Scientist: The target is a Pilin A4 domain-containing protein from Deinococcus, possibly just one domain: MSRSPLLLMTFPVLLASCSGTFEAHNEKRARQLRHDNALYFRTQCVTALERARATATPQQLPAGLNGQPCTSALLGDYALSDDMAATVKASVVTLDPQRLSDYTVTVTSLNDETFRYVDRGDAEAAAEQAGTYTEAAPDVTSEDTDSSTLNVQEQTP

The starting minibinder has 90 residues: MTKREAIEKLVRRLFRLVEPYEGTTEENKKKVADFFLSQLLNGGFNALVENFGDFLKENIHLGGISDPKLDAIFLRFLSRNKQLFIEAVA

Predicted starting complex, target first:
Amino acid sequence: MSRSPLLLMTFPVLLASCSGTFEAHNEKRARQLRHDNALYFRTQCVTALERARATATPQQLPAGLNGQPCTSALLGDYALSDDMAATVKASVVTLDPQRLSDYTVTVTSLNDETFRYVDRGDAEAAAEQAGTYTEAAPDVTSEDTDSSTLNVQEQTP
Amino acid sequence: MTKREAIEKLVRRLFRLVEPYEGTTEENKKKVADFFLSQLLNGGFNALVENFGDFLKENIHLGGISDPKLDAIFLRFLSRNKQLFIEAVA
Repeated sequence: MSRSPLLLMTFPVLLASCSGTFEAHNEKRARQLRHDNALYFRTQCVTALERARATATPQQLPAGLNGQPCTSALLGDYALSDDMAATVKASVVTLDPQRLSDYTVTVTSLNDETFRYVDRGDAEAAAEQAGTYTEAAPDVTSEDTDSSTLNVQEQTP
Repeated sequence: MTKREAIEKLVRRLFRLVEPYEGTTEENKKKVADFFLSQLLNGGFNALVENFGDFLKENIHLGGISDPKLDAIFLRFLSRNKQLFIEAVA
């Protein structure tokens, strides 16, 4: 049997192919972790904002919070920590200066994905008083990003 | 009106805000009422606000609503009705 050299030449190619598959899989997991970290951060920021408002006197967010990150000292004890902030690229709280009851939280992941939470506080308060409020499915990520090629929205985390 | 009845009235109002979502059961309303009474009687309104988010995550599961929206709805209800909660257990 005189065909042994051909067999030896194919093994290195197969090993290189397997190595590339592991690297692609690890990159996919790292991207998923950064995605999930930003969703978690957004949730923690919304909770912090609502806790700060609920315990403030008067019960409203400070106007100076507009344009600030979720780590802002204006959130007092509820400010998110620097350790948590390291899991995302950025966060911004946006207030409507004419209606401080309305806010948007925008979180940018370490993958440069953008996740938003839009609070419609005044509309929801009016519906609550009327007894007719029904929360629509949260449009938490998609309609305020302009990227069509990034997976910037997670409809079901 | 008893303290429990006052709290149960507030809990019914709270759950109307999430009525279309799966999980608005009498069992969940009872869990929330028990929690509200416990926190208000032992630590007051600020303790209720501090502990409610963790209670929701551990005990109350509503289908079809995101975590930040559920927290926003419930914590906002507490803040807007703060005096009613305080008066219910006064």

Where is the site?

Colleague: It spans two helical stretches of the target, Tyr40 to Thr55 and Glu124 to Gln129, along with strand residues Tyr117 and Asp119 and nearby loops. All structures, gains, losses and neutral effects here are computed, not measured.

Scientist: What does mutating the binder's Arg76 to Lys, in helix 4, do?

Colleague: Predicted binding improves, and this becomes the parent. The start has no reliable pose, whereas Lys76 forms salt bridges with target Glu50, Asp119 and Glu124, despite the target's positive Arg53 nearby. Lysine's smaller charged tip may fit this acidic cluster better.

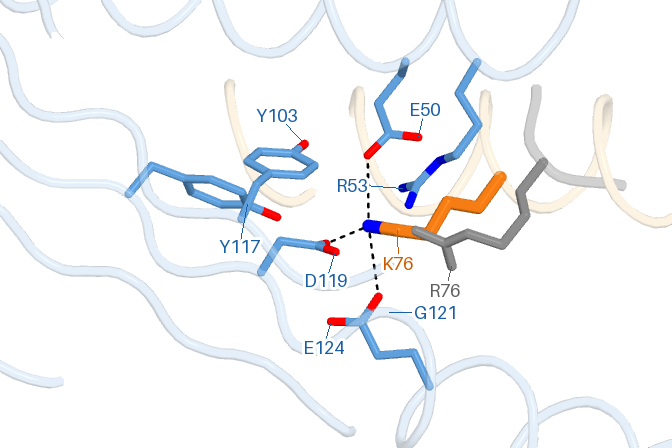
Arg76 to Lys, with the old side chain gray, the new one orange, and target residues, including Glu50, Asp119 and Glu124, blue. Each close-up shows one of several predicted models, with close polar atoms joined by dashes; the text goes by what most predictions agree on, which may be fewer bonds.

Scientist: And Glu19 to Phe with Pro68 to Glu?

Colleague: The pair is disfavored, leaving no dependable pose. Loop residue Glu19 has no stable contact, while Pro68 in helix 4 rests on target Thr43, Val46 and Tyr117. Losing that packing may be the cost.

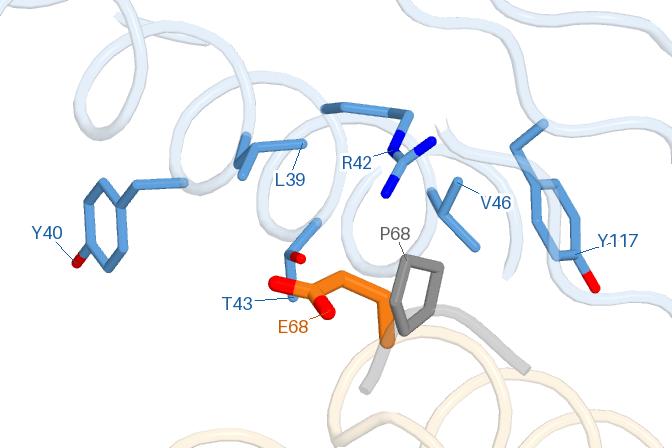
Pro68 to Glu, overlaid on the parent's pose, near target Thr43, Val46 and Tyr117.

Scientist: Val49 to Ile, in helix 3?

Colleague: Predicted binding is about unchanged, so valine stays. Both pack against target Arg51, Ala54 and Thr55, which seems sufficient even though hydrogen bonds to target Arg51 and Glu128 disappear.

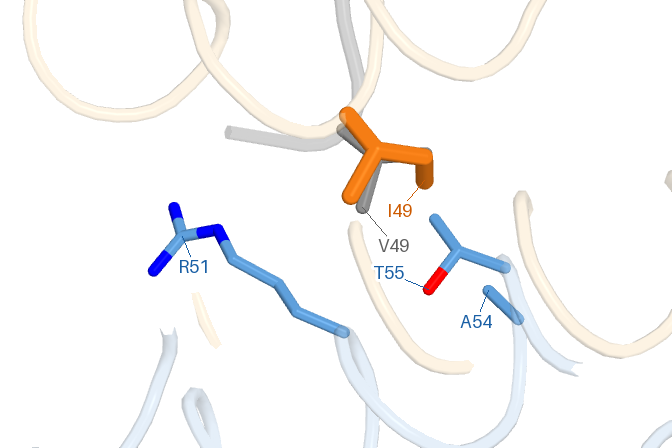
Val49 to Ile beside target Arg51, Ala54 and Thr55.

Scientist: What about Val49 to Asp with Asp54 to Gln?

Colleague: The modelled interface deteriorates sharply, with no convincing pose. The binder's Asp54, also in helix 3, only grazes target Arg51, so placing a charge where valine packs is the likelier cause.

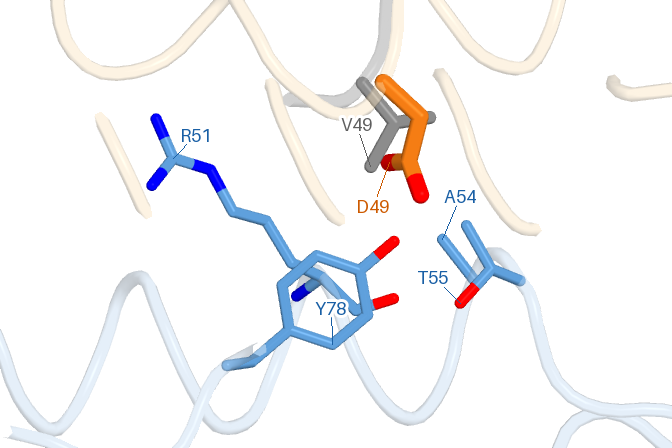
Val49 to Asp, overlaid on the parent's pose, near target Arg51, Ala54 and Thr55.

Scientist: Arg80 to Leu with Asn81 to His, in helix 4?

Colleague: These are expected to hurt greatly. In the parent, Arg80 lies against target Ala125 and pairs with target Glu128, to which binder Asn81 hydrogen bonds. With both replaced, the pose is uncertain.

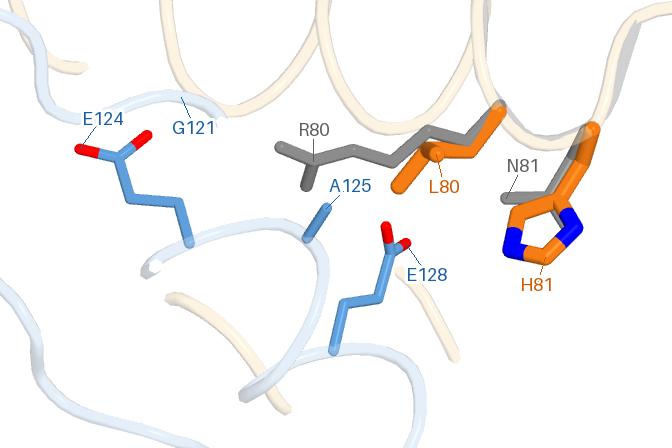
Arg80 to Leu and Asn81 to His, overlaid on the parent's pose, near target Ala125 and Glu128.

Scientist: And Arg80 to Leu alone?

Colleague: It too is strongly disfavored. This mutation suffices to unsettle the pose, probably because leucine offers the acidic target helix no polar partner.

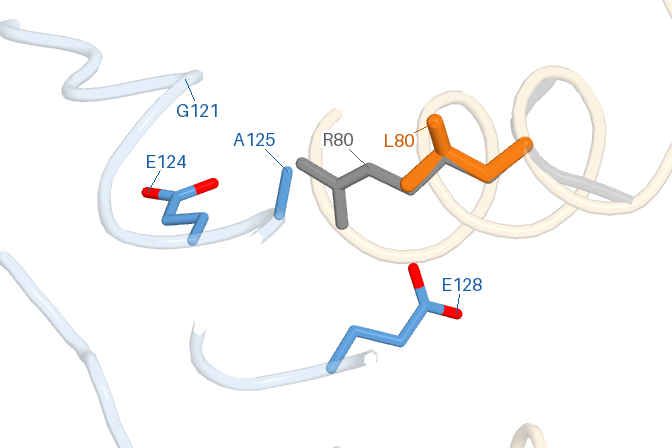
Arg80 to Leu, overlaid on the parent's pose, near target Glu124 and Glu128.

Scientist: Gly64 to Thr with Ser79 to Trp?

Colleague: Predicted binding falls steeply, and no clear pose remains. Loop residue Gly64 makes no lasting contact, but Ser79 in helix 4 touches target Ala54 and hydrogen bonds to target Gln59. Tryptophan may be too bulky there.

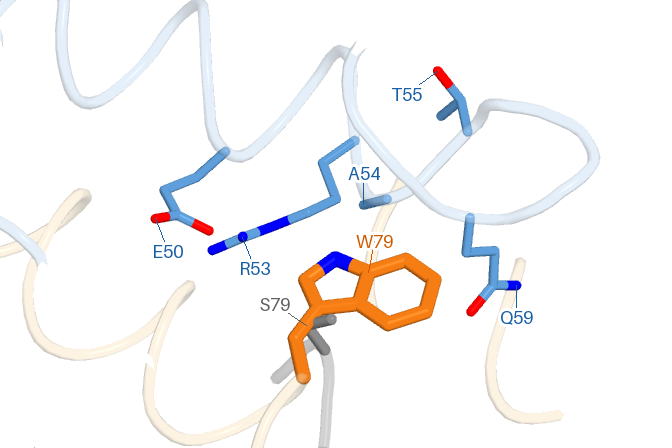
Ser79 to Trp beside target Ala54 and Gln59.

Scientist: How about Val49 to Glu with Asp54 to Arg?

Colleague: The calculation strongly disfavors them and gives no trustworthy pose. Again a charge replaces valine's nonpolar packing, although the new arginine might also repel target Arg51.

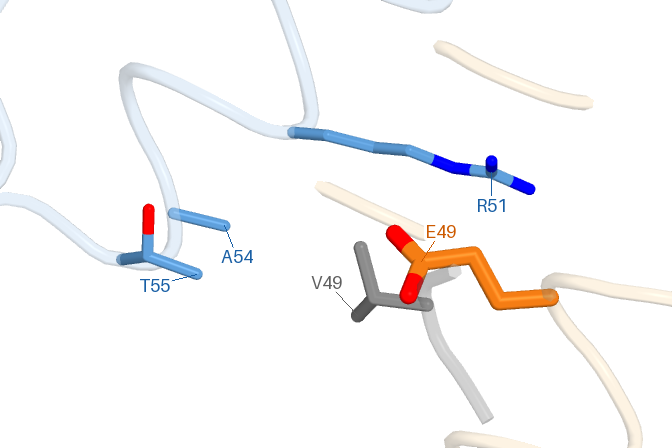
Val49 to Glu beside target Arg51, Ala54 and Thr55.

Scientist: Lys29 to Tyr in helix 2, with Lys57 to Ala in helix 3?

Colleague: The computed effect is roughly neutral, and neither is kept. Position 29 has no regular contact either way, and position 57 loses only a glancing touch on target Tyr40, so little seems at stake.

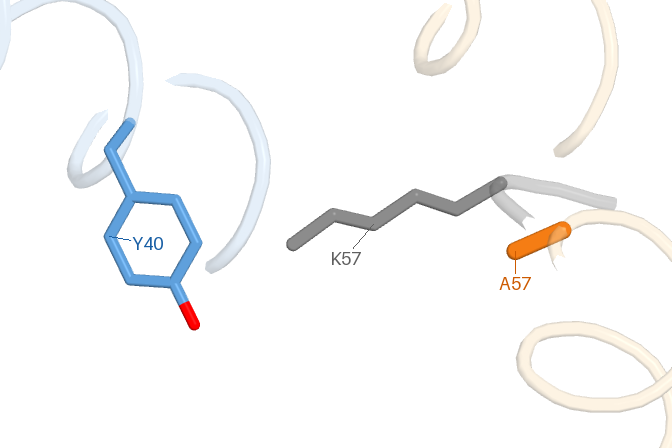
Lys57 to Ala near target Tyr40.

Scientist: Phe52 to Trp with Ala72 to Lys?

Colleague: Predicted binding holds about level, so the parent stays. Position 52 in helix 3 has no persistent contact. In helix 4, Lys72 packs against target Val46 and Tyr117, which alanine only brushes. However, the pose shifts and binder Asn81 loses its hydrogen bond, perhaps cancelling any gain.

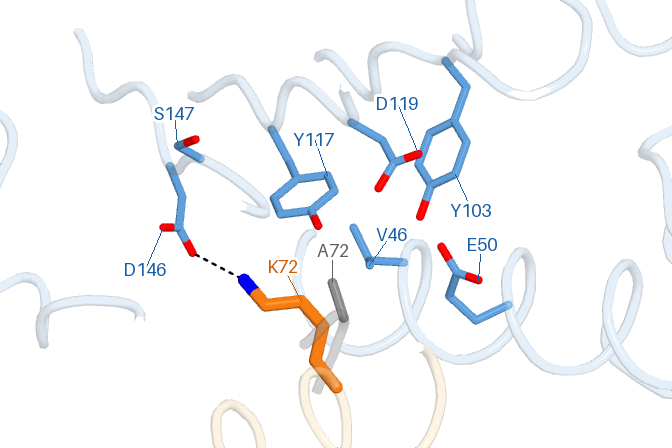
Ala72 to Lys beside target Val46 and Tyr117.

Scientist: Arg16 to Phe, in helix 1?

Colleague: The modelled interface deteriorates severely, and the pose becomes unreliable. Arg16 merely skims target Tyr133 and Ala136, so its contacts do not explain this.

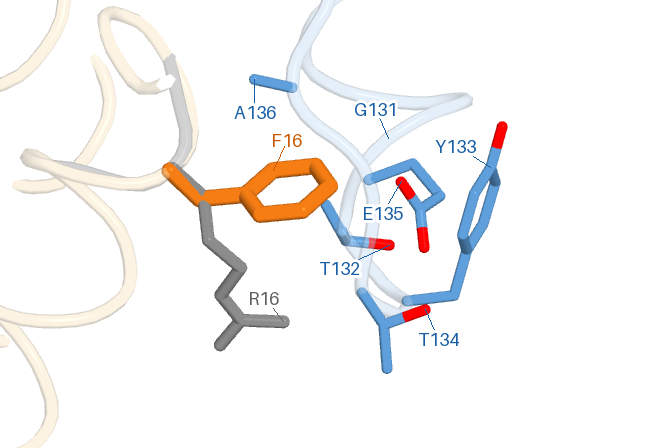
Arg16 to Phe, overlaid on the parent's pose, near target Tyr133 and Ala136.

Scientist: Leu17 to Val with Ala72 to Met?

Colleague: Predicted binding improves greatly, and both enter the parent. The pose shifts, and position 17 in helix 1 trades target Glu128 for packing on target Tyr133 and a backbone hydrogen bond with target Glu135. Met72 lies across target Thr43, Val46 and Tyr117, plausibly filling nonpolar space that alanine leaves open. The trial does not separate their contributions.

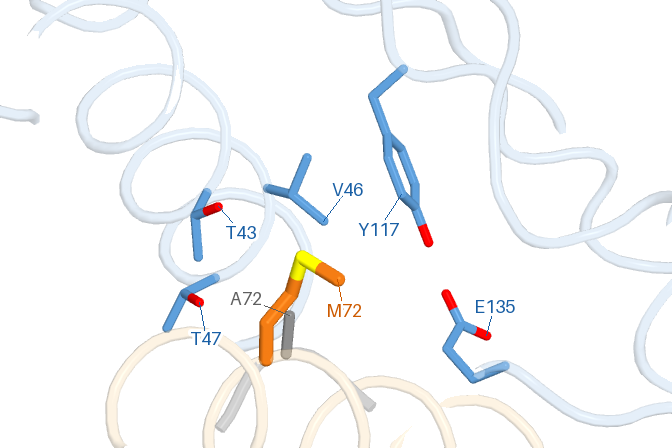
Ala72 to Met, with the old binder overlaid on the new pose, near target Thr43, Val46 and Tyr117.

Scientist: Arg13 to His with Arg80 to His?

Colleague: They are expected to hurt badly. Arg13 in helix 1 loses its salt bridge to target Glu128, and Arg80 its bridge to target Glu124. His80 still packs and hydrogen bonds to target Glu128, suggesting that mostly neutral histidine cannot replace the charges.

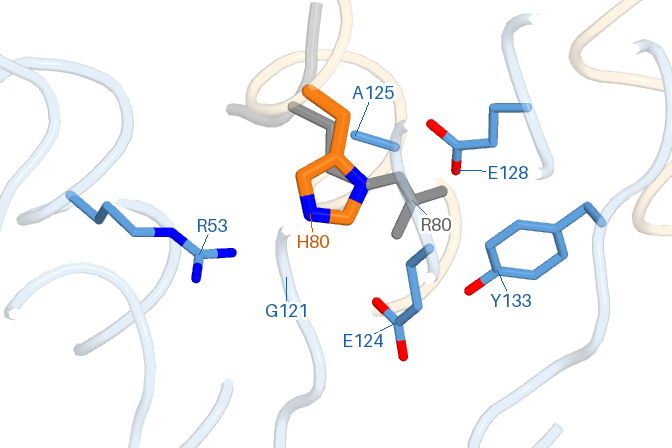
Arg80 to His beside target Glu124, Ala125 and Glu128.

Scientist: Asp71 to Asn with Arg80 to Lys, both in helix 4?

Colleague: Predicted binding is much reduced. Asn71 loses aspartate's salt bridge to target Arg51, and Lys80 leaves target Glu124 for target Val140 as the pose shifts. Either lost bridge could matter, as could helix 1's displaced contacts.

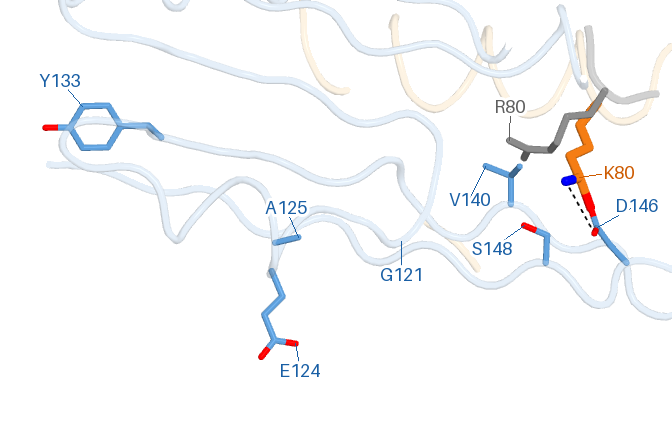
Arg80 to Lys with target Glu124, Ala125 and Val140.

Scientist: Val17 to Lys with Pro68 to Asp?

Colleague: The calculation disfavors them. Asp68 keeps proline's contact with target Tyr40. Lys17 gains a salt bridge to target Glu128 but loses the backbone bond, while binder Arg13 loses its own bridge. The two positive residues may compete for one glutamate.

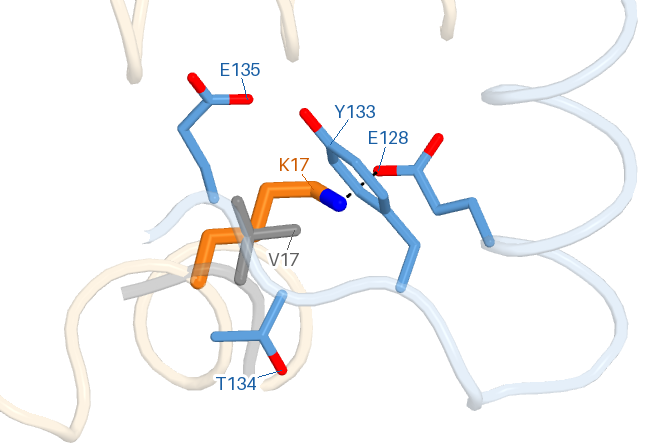
Val17 to Lys beside target Glu128, Tyr133 and Glu135.

Scientist: Val17 to Leu with Leu84 to Lys?

Colleague: Predicted binding is much the same, and neither is adopted. Leu17 retains packing on target Tyr133 without the backbone bond, and Lys84 in helix 4 gains just a faint touch on target Gln129. This hints that Met72 supplies more of the earlier gain than Val17.

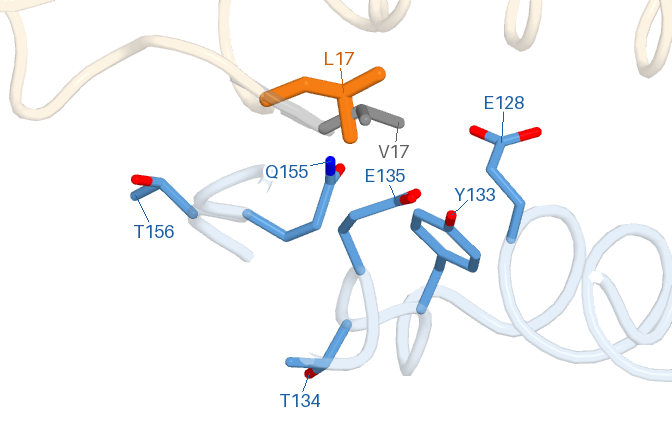
Val17 to Leu beside target Tyr133 and Glu135.

Scientist: Asp71 to Glu with Leu75 to Val?

Colleague: The modelled interface improves, and both are carried forward. Glu71 keeps the bridge to target Arg51 and adds packing on target Thr47. One helical turn away, Val75 keeps leucine's contacts with those two and adds target Glu50. A longer acid beside a smaller hydrophobe may seat helix 4 better, as binder Lys76 also gains a bridge to target Glu135.

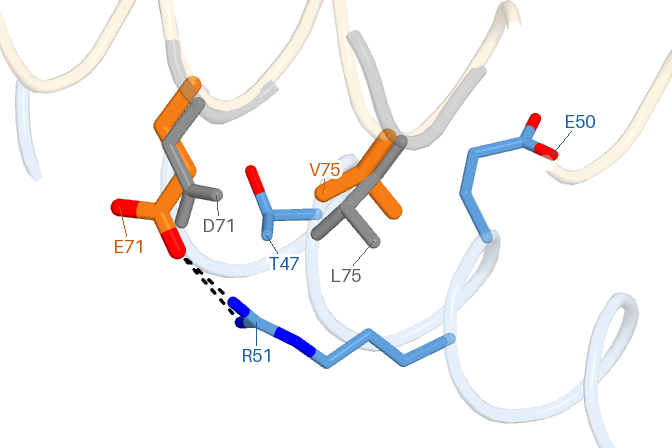
Asp71 to Glu and Leu75 to Val beside target Thr47, Glu50 and Arg51.

Scientist: Arg16 to Ile with Glu71 to Leu?

Colleague: That pair is expected to hurt. Position 16 stays marginal, while Leu71 still touches target Thr47 but cannot pair with target Arg51. The pose shifts and binder Arg13 loses its bridge too, so lost charge pairing is a plausible cause.

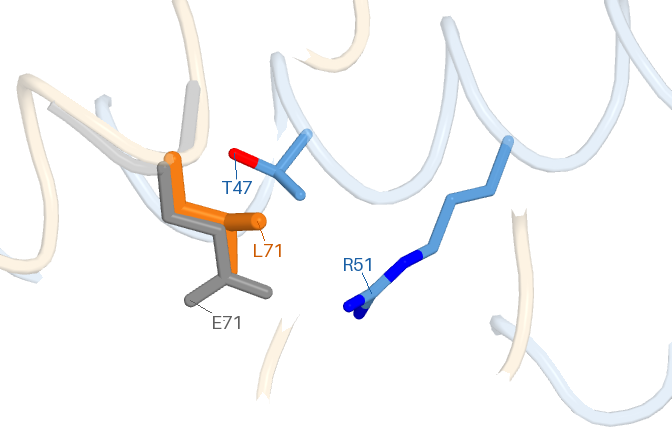
Glu71 to Leu beside target Thr47 and Arg51.

Scientist: Which design is best overall?

Colleague: The one combining Leu17 to Val, Asp71 to Glu, Ala72 to Met, Leu75 to Val and Arg76 to Lys. Its interface is confidently modelled, and its predicted binding is far better than the start's: MTKREAIEKLVRRLFRVVEPYEGTTEENKKKVADFFLSQLLNGGFNALVENFGDFLKENIHLGGISDPKLEMIFVKFLSRNKQLFIEAVA

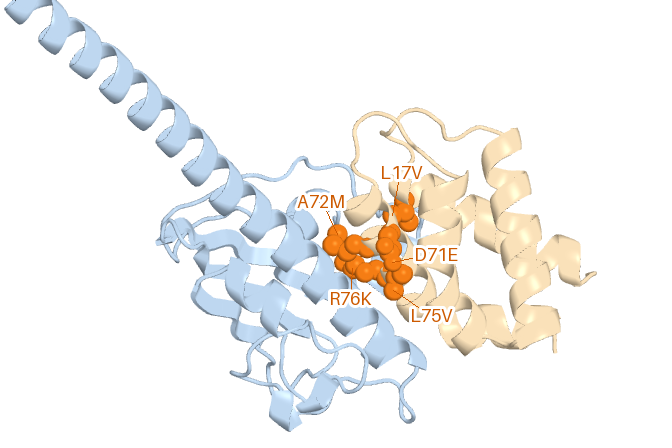
The final complex, with the target pale blue, the binder pale orange and side chains that differ from the start as orange spheres.

Scientist: So what does this target want from a binder?

Colleague: The predictions favor an interface carried by helix 4, with matched charges. Binder Lys76 meets target Asp119, Glu124 and Glu135, binder Arg80 meets target Glu124, and binder Glu71 meets target Arg51. From helix 1, Arg13 pairs with target Glu128.

Around these, they favor nonpolar packing from the binder's Met72 and Val75, with valine or isoleucine at 49 and valine or leucine at 17, plus a small polar residue at 79. They argue directly against leucine at 80 and phenylalanine at 16. Less certainly, because the mutations come in pairs, they suggest avoiding acids at 49 or 68, bulk at 79, lysine at 17 and loss of charge at 13 or 71.